# A nanobody against a Rhodobacterales CENP-V/GFA protein

The starting design is a 112-residue nanobody (VHH) that sits on strands and loops of a CENP-V/GFA domain-containing protein from Rhodobacterales. All structures and effects on binding here are computed estimates, plausible but unmeasured.

Target sequence: MALDGYCLCGACRYEIDDDAVDWQALCVCESCRRASGAPVVGWMGVARDGFRWTGDEPGRFASSPGVMRSFCPTCGTPLTFSTDKREHQIDVLAATLSDPAVFRPERVDFADEALDWHGLHISLPPSS

Starting design: EVQLVESGGGLVQAGGSLRLSCVASGITGAMYDLAWYRQPPGNERDWVATIGTRRIYYADSVKGRFTVSRDNAKNTLYLQMNSLEPEDTATYYCWDYTRDIWGQGTLVTVSS

This is the structural model for those sequences.
Amino acid sequence: MALDGYCLCGACRYEIDDDAVDWQALCVCESCRRASGAPVVGWMGVARDGFRWTGDEPGRFASSPGVMRSFCPTCGTPLTFSTDKREHQIDVLAATLSDPAVFRPERVDFADEALDWHGLHISLPPSS
Amino acid sequence: EVQLVESGGGLVQAGGSLRLSCVASGITGAMYDLAWYRQPPGNERDWVATIGTRRIYYADSVKGRFTVSRDNAKNTLYLQMNSLEPEDTATYYCWDYTRDIWGQGTLVTVSS
């Protein structure tokens, strides 16, 4: 079943082929917090040949050498991350999926950078 | 601390085969997205292959000749290199994306 997603205003949209999702993770690192304004974000690592923009082209920001973050230039919603060290993949923010309930994170990246003020228990879902 | 140690490099004639190993030590969790890179003498480090959770990726230059695999019980990543060419001469490194750590490298020399 193919996945799709979009930004807050609906202008930027994407599709992901059924078998393109390689990995799913939560990230709590500082860069992700600053890029999103959220204490935790969910990422899908997607094979680049199974990802496409289907709406307006996103804005792009080179946040460090070899790193590109995409966002909607109209509403500001962050959407993707890519790095030249993983040219075969693009990382997609799972909360922007049309049906984000399908997201099944498998790990927590940079757990030592987690903030403790939000009162949330950041844990992986039970094995499915 | 997590450490990655490559081994299996050496001198081989063109057309030959080598199998590289990358053993992880100090792992307290699962290993995810693992990759092989190589650095030819005097050149930049180039991506070779990645083994992800559900997919395996190869650079065009090695596709069909190299096979990446892993043994999670041994925390070991492998690179089987067949039909080696002199252009494959390089120091080969393994890389753990999720921890951003590199091994020390193992030298492969392919003679004509």

Numbering is sequential along each chain and follows no antibody scheme. In the binder's CDR2, the backbone of Thr53, Arg54 and Arg55 hydrogen bonds to target Asp22, a strand residue. Binder Arg54 and Arg55 form salt bridges with target Glu106 and Asp49 respectively, while binder Tyr57 lies against target Asp22, Ala47, His88 and Gln89.

In CDR1, binder Tyr32 rests on target Arg107, and binder Asp33 meets target Trp23 close to the like-charged Asp22. The binder's framework and CDR3 cover the target loop carrying Lys85, Arg86 and His88.

## A30R+T98L

It would seem that A30R+T98L leaves predicted affinity about where it was. Binder position 30, in CDR1, has no lasting target contact as alanine or arginine. In CDR3, Thr98 only grazes the target, whereas Leu98 settles against target Asp109 and Phe110. The added packing brings no evident gain in this pair, and the starting design remains the current lead.

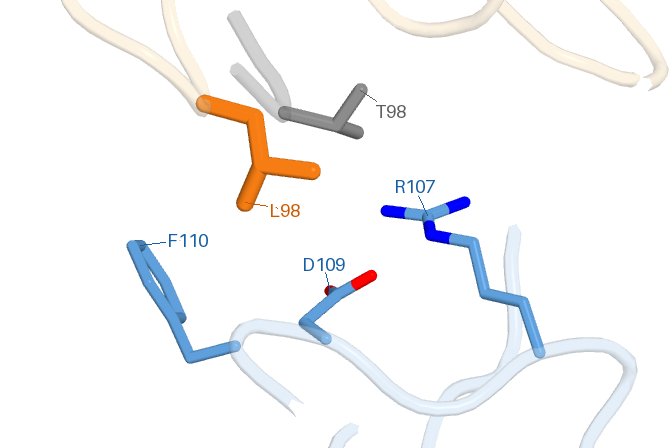
T98L beside target Arg107, Asp109 and Phe110, with the old side chain gray, the new one orange and target residues blue. In every panel, a dashed line is a polar contact in that particular model; the text goes by what most predictions agree on, which may be fewer bonds.

## T53V+R55L+Y57F+T98L

With T53V+R55L+Y57F+T98L included, the binder is expected to outbind the current lead. Binder Val53 keeps the backbone bond to target Asp22 and adds packing against it and Trp23. Binder Leu55 gives up arginine's links to target Asp19 and Asp49 and lies on Ala20 and Asp22. Binder Phe57 loses tyrosine's hydrogen bonds, and Leu98 makes only glancing contact here.

Compact nonpolar side chains may suit the surface around this target strand, though no single change can take the credit. All four carry forward.

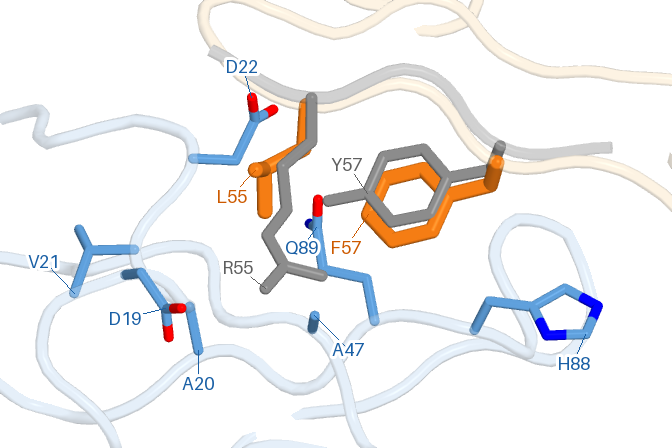
R55L+Y57F with target Asp19, Ala20, Asp22, Ala47, His88 and Gln89.

## G52Y+L98Y

G52Y+L98Y on the binder sends predicted binding far below the current lead. Binder Gly52 and Leu98 only brush the target beforehand, and the variant cannot be placed reliably, so its contacts are unknown. An aromatic ring at position 52 might crowd the approach to target Asp22, but either tyrosine could be responsible. Neither is kept.

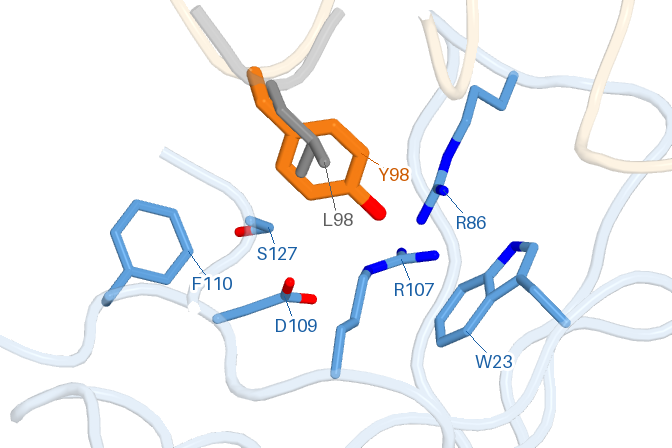
L98Y laid onto the earlier design's pose, near target Arg107, Asp109, Phe110 and Ser127.

## T28A+M31L+L55R+F57Y

For T28A+M31L+L55R+F57Y, the predicted change in binding is a large decrease. Binder Arg55 recovers its salt bridge to target Asp49, and binder Tyr57 its hydrogen bonds to target Asp22 and Gln89. Binder positions 28 and 31 have no steady contact before or after, yet neighbouring Tyr32 comes away from target Arg107 and Ser127. Binder Asp33 also loses the salt bridge it makes with target Arg86 in the current lead. CDR1 may be sitting differently, and the design is dropped.

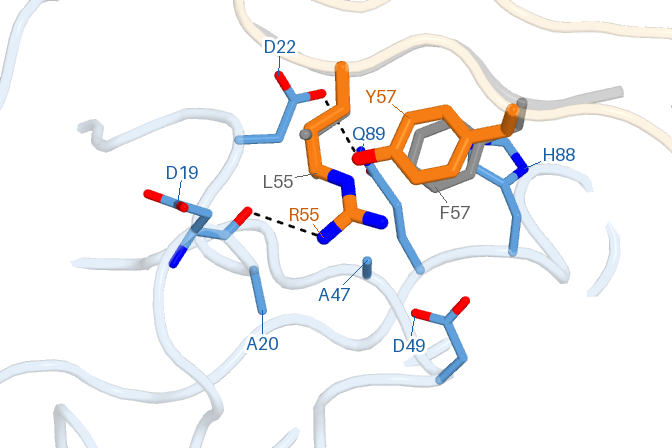
L55R+F57Y with target Asp19, Asp22, Ala47, Asp49, His88 and Gln89.

## L55R+F57Y

As for L55R+F57Y alone, modelled binding suffers. The same polar contacts return, but binder position 55 no longer rests on target Ala20, and binder Val53 stops packing against target Asp22. An exposed salt bridge competes with water and may be worth less than the packing it displaces. The loss is milder than in the previous design, suggesting that T28A+M31L carries its own cost. The current lead stands.

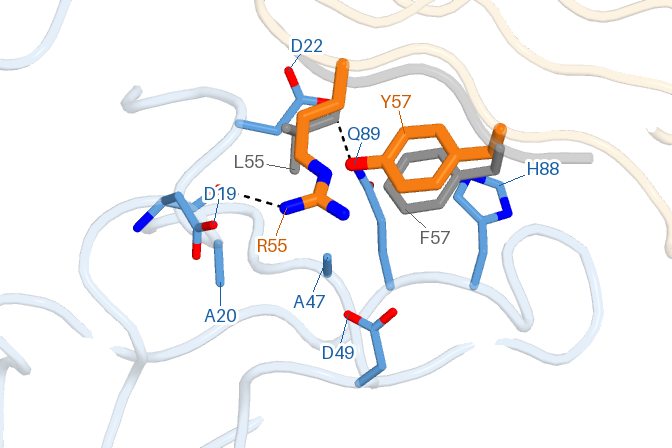
L55R+F57Y among target Ala20, Asp22, Ala47, Asp49, His88 and Gln89.

## D33E+G52P

The model says D33E+G52P greatly weakens the interface. The longer binder Glu33 keeps the salt bridge to target Arg86, adds another to Arg107 and touches Trp23. Binder Pro52 presses on target Asp22, while binder Val53 loses its packing there. These mostly added contacts do not explain the result, although proline may strain the CDR2 backbone. Both changes are discarded.

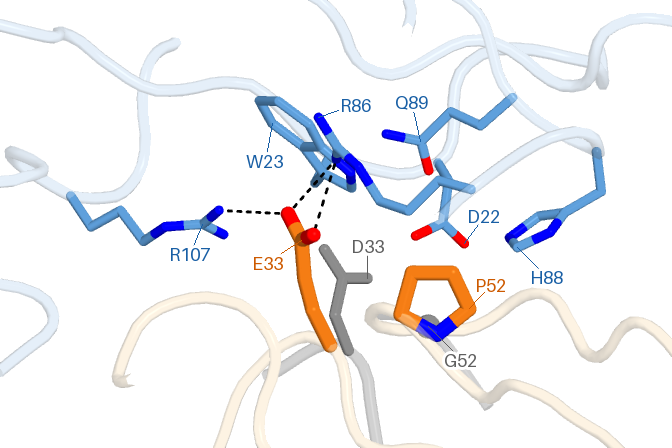
D33E+G52P with target Asp22, Trp23, Arg86 and Arg107.

## Y32Q+V53K

Y32Q+V53K appears to leave predicted affinity lower than the current lead's. Binder Lys53 retains valine's contacts and adds a salt bridge to target Glu106. Binder Gln32, however, loses the hold that tyrosine has on target Arg107 and Ser127, and binder Asp33 parts from target Arg86. An aromatic ring is a good partner for arginine, and its removal may outweigh the new charge pair. Neither change stays.

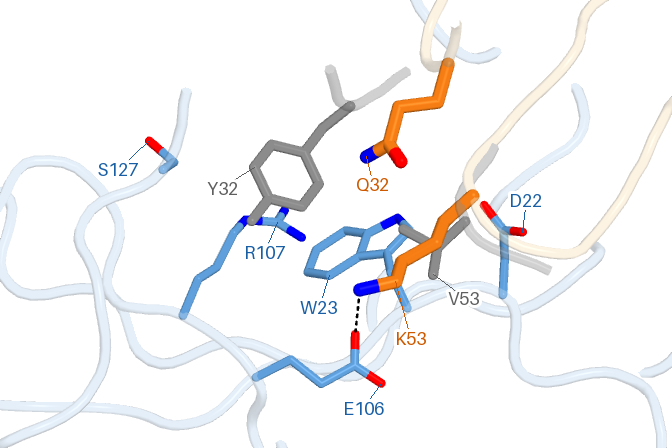
Y32Q+V53K with target Asp22, Trp23, Glu106, Arg107 and Ser127.

## G29I+F57Y

As long as it carries G29I+F57Y, the binder is predicted to outperform the current lead. The hydroxyl of binder Tyr57 again hydrogen bonds to target Asp22 and Gln89, this time with binder Leu55 retained. Binder Ile29 makes no steady contact, but nearby Met31 gains packing and a backbone hydrogen bond with target Arg107, perhaps because replacing glycine steadies CDR1.

Both changes enter the current lead. Their shares are unresolved, but the result points to binder Arg55 as the likelier liability in L55R+F57Y.

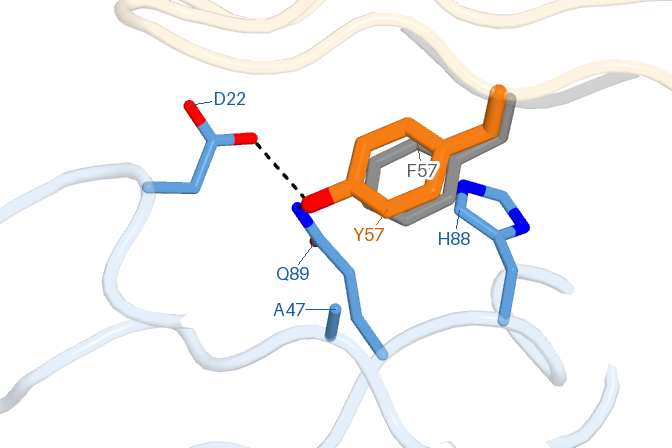
F57Y with target Asp22, Ala47, His88 and Gln89.

## T28A+A30R+L55R+R99H

With T28A+A30R+L55R+R99H on the binder, computed binding is down sharply. Binder positions 28 and 30 stay off the interface, and position 99 only skims the target's C-terminal end. Binder Arg55 again trades packing on target Ala20 for links to Asp19 and Asp49, while binder Tyr57 loses its hydrogen bonds to target Asp22 and Gln89. This fits a poor match for arginine at 55 without isolating it. The design is set aside.

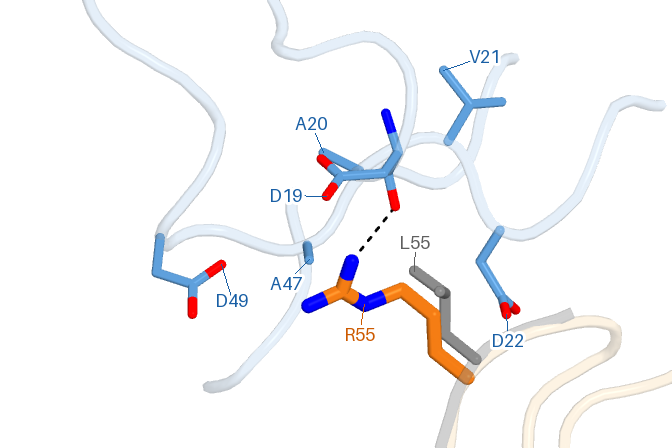
L55R with target Asp19, Ala20, Val21, Asp22, Ala47 and Asp49.

## V53S+L55P

The effect of V53S+L55P on predicted binding is a steep decrease, and no dependable bound arrangement emerges. In the current lead, binder Val53 covers target Trp23, binder Leu55 covers target Ala20, and both backbones bond to target Asp22. Serine offers less nonpolar surface and proline has no backbone NH to donate, so the pair plausibly undermines this anchor. It is not kept.

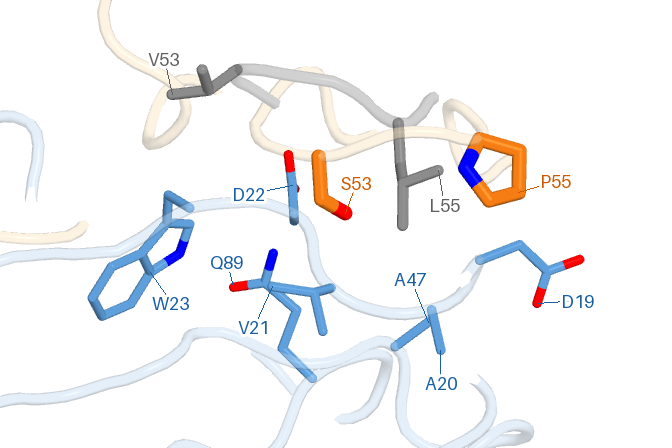
V53S+L55P laid onto the earlier design's pose, near target Ala20, Val21, Asp22 and Trp23.

## R54A+L55Y+Y57I+L98S

In the case of R54A+L55Y+Y57I+L98S, predicted binding suffers badly, and the variant's placement is uncertain. The changes remove the binder arginine that pairs with target Glu106, the hydroxyl that reaches target Asp22 and Gln89, and the leucines lying on target Ala20 and Phe110. Any of these losses could matter. The current lead is unchanged.

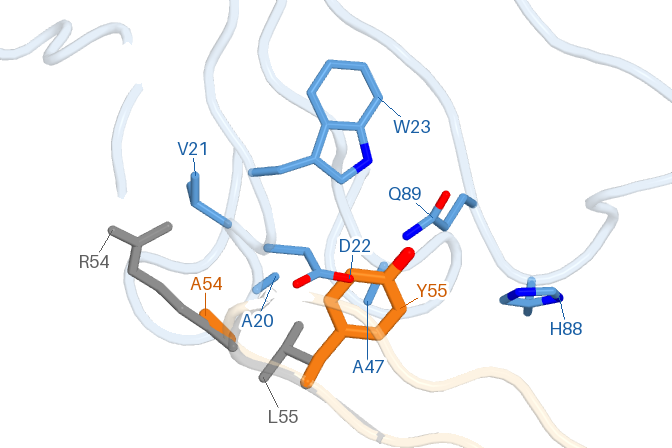
R54A+L55Y laid onto the earlier design's pose, near target Ala20, Asp22, Trp23 and Ala47.

## L55F+Y97D

According to the model, L55F+Y97D weakens the interface. Binder Phe55 spreads over target Ala20, Val21 and Asp22 but loses the backbone bond to Asp22. In CDR3, binder Asp97 stays against target Arg86 and adds a salt bridge, while framework Thr50 loses its hydrogen bond to target His88. The bulkier ring may shift CDR2, although aspartate could also contribute. The pair is dropped.

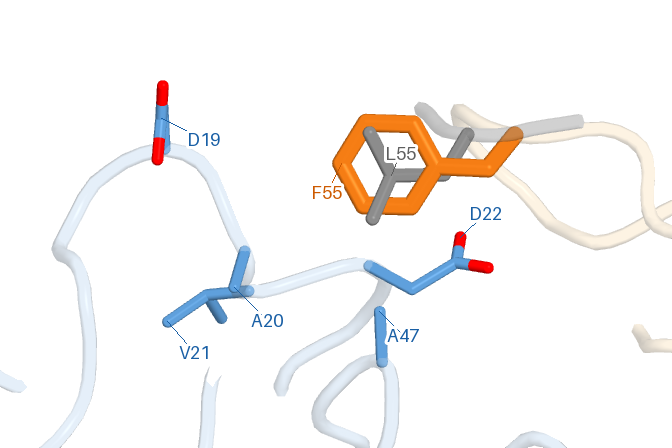
L55F with target Asp19, Ala20, Val21, Asp22 and Ala47.

## L55H+Y97D

It would seem that L55H+Y97D leaves predicted affinity far below the current lead's. Binder His55 hydrogen bonds to the backbone of target Asp19 and Val21 but no longer covers Ala20. Binder Thr50 and Tyr57 lose their bonds to target His88 and Asp22 respectively. Since binder Asp97 is shared with the previous design, histidine looks less suitable than phenylalanine at 55, possibly because this spot prefers nonpolar contact. Neither change carries forward.

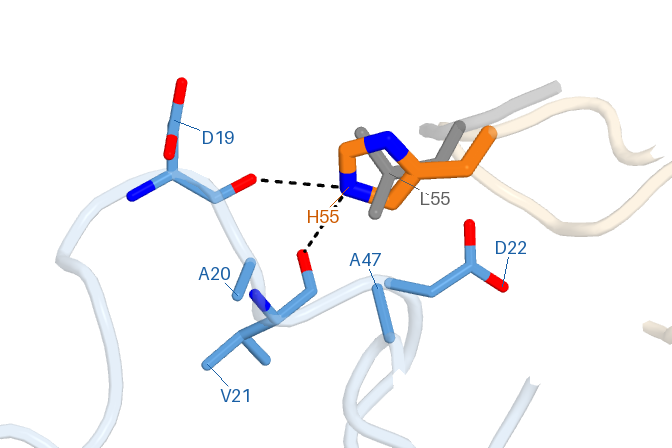
L55H with target Asp19, Ala20, Val21, Asp22 and Ala47.

## D33N+R54G+Y57D+Y97G

With D33N+R54G+Y57D+Y97G included, the binder is expected to fall far short of the current lead. No trustworthy complex is available to show new contacts. The glycines remove binder side chains that meet target Glu106 and Arg86, and binder Asp57 would replace a well-packed ring with negative charge near target Asp22. The effect of D33N cannot be separated from these, and the design is discarded.

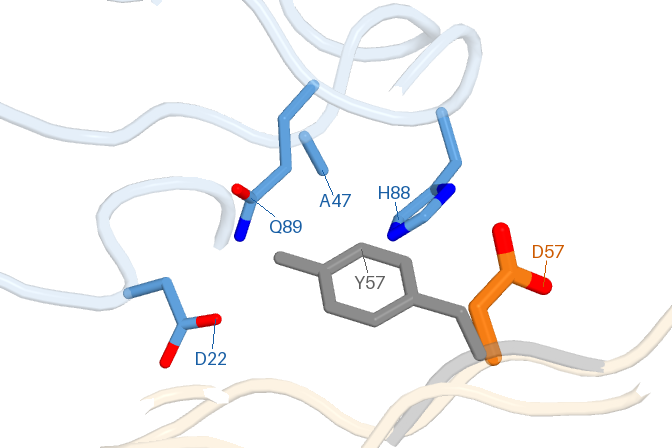
Y57D laid onto the earlier design's pose, near target Asp22, Ala47, His88 and Gln89.

## G52S+R54A

G52S+R54A on the binder brings modelled binding down steeply. Binder Ser52 gains a hydrogen bond to target Asp22, but binder Ala54 loses both the salt bridge to target Glu106 and the bond to the backbone of target Asp22. Contacts with target Ala20, Lys85 and His88 also lapse. Every design replacing binder Gly52 or Arg54 fares much worse, though neither is ever changed alone. The current lead holds.

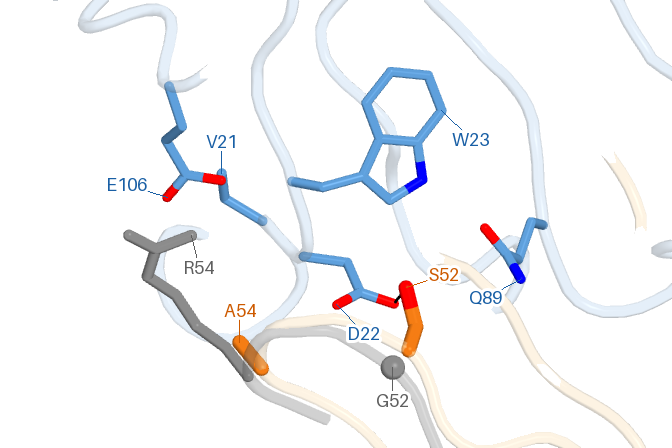
G52S+R54A with target Val21, Asp22, Trp23, Gln89 and Glu106.

## D33N+Y97E

For D33N+Y97E, the predicted change in binding is an increase. Neutral binder Asn33 replaces a like-charge encounter with target Asp22 by a hydrogen bond, and keeps the bond to target Gln89. Binder Glu97 lies against target Arg86 as tyrosine does, adds a salt bridge, and reaches target Gln89 with a hydrogen bond that the shorter aspartate lacks. Better charge matching is the likely reason, and the two changes join the current lead together.

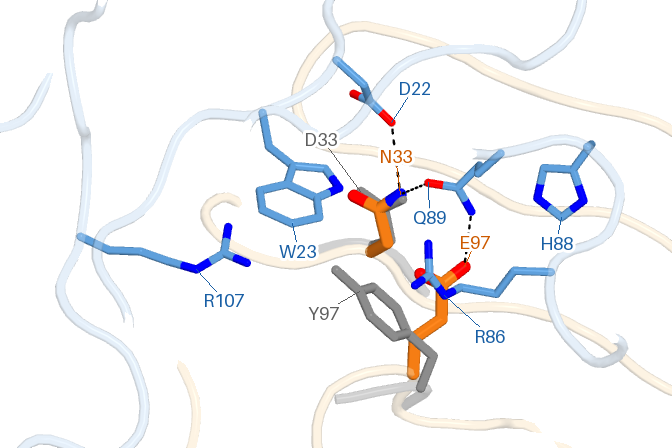
D33N+Y97E with target Asp22, Trp23, Arg86, His88, Gln89 and Arg107.

## V53N+R54Q+L55F+L98W

On the matter of V53N+R54Q+L55F+L98W, computed binding suffers heavily, and the binder finds no convincing position. Binder Gln54 lacks the charge to pair with target Glu106, and binder Asn53 would put a polar group beside target Trp23. Binder Phe55 and Trp98 add bulk where leucines already fit. Any of these may contribute, and none is kept.

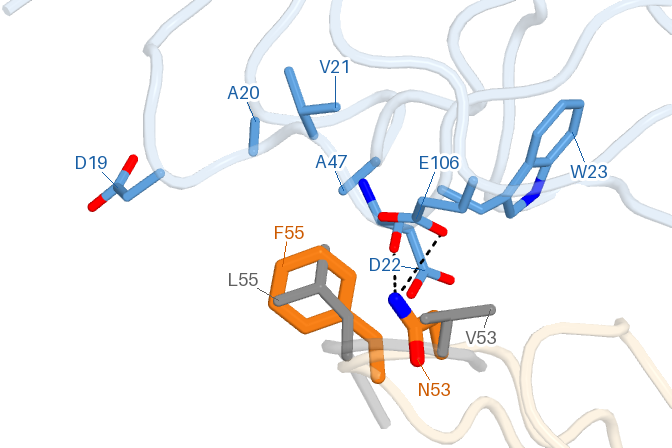
V53N+L55F with target Ala20, Val21, Asp22, Trp23 and Glu106.

## The resulting design

The best design overall is the one produced by D33N+Y97E. It differs from the start by G29I+D33N+T53V+R55L+Y97E+T98L, has a confidently modelled interface, and is predicted to bind far better.

Final sequence: EVQLVESGGGLVQAGGSLRLSCVASGITIAMYNLAWYRQPPGNERDWVATIGVRLIYYADSVKGRFTVSRDNAKNTLYLQMNSLEPEDTATYYCWDELRDIWGQGTLVTVSS

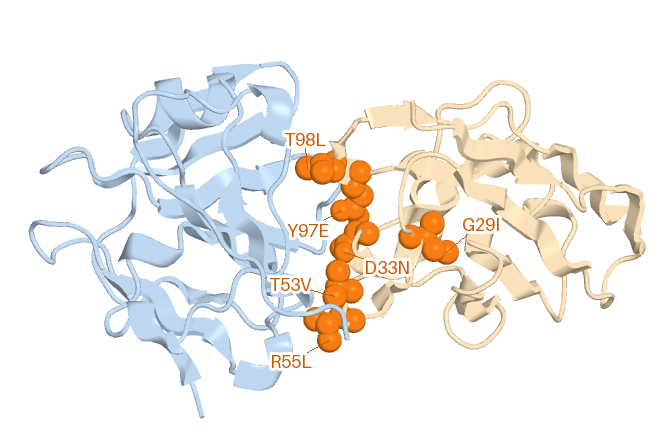
The whole final complex, with the target pale blue, the binder pale orange and side chains that differ from the start as orange spheres.

## What this target wants from a binder

The predictions favor a CDR2 whose backbone at positions 53 to 55 grips target Asp22. Around that anchor they favor glycine at 52, valine at 53 against target Trp23, arginine at 54 for target Glu106, and leucine at 55 over target Ala20. Tyrosine at 57 supplies a ring for target Ala47 and His88 and a hydroxyl for target Asp22.

Elsewhere they favor a neutral amide at binder position 33 together with glutamate at 97, facing target Asp22 and Arg86 respectively. Binder Met31 and Tyr32 hold target Arg107, and binder Leu98 covers target Asp109 and Phe110. Binder Tyr37, Trp47, Thr50, Trp95 and Asp100 support the target loop from Lys85 to His88.

The predictions disfavor designs that replace binder Gly52 or Arg54, remove the ring at 32 or 57, or put arginine, proline or an aromatic residue at 55. Most of these preferences are inferred from grouped changes. Avoid giving up packing or backbone hydrogen bonds merely to add a salt bridge, since several designs gain one and are still predicted to bind more weakly.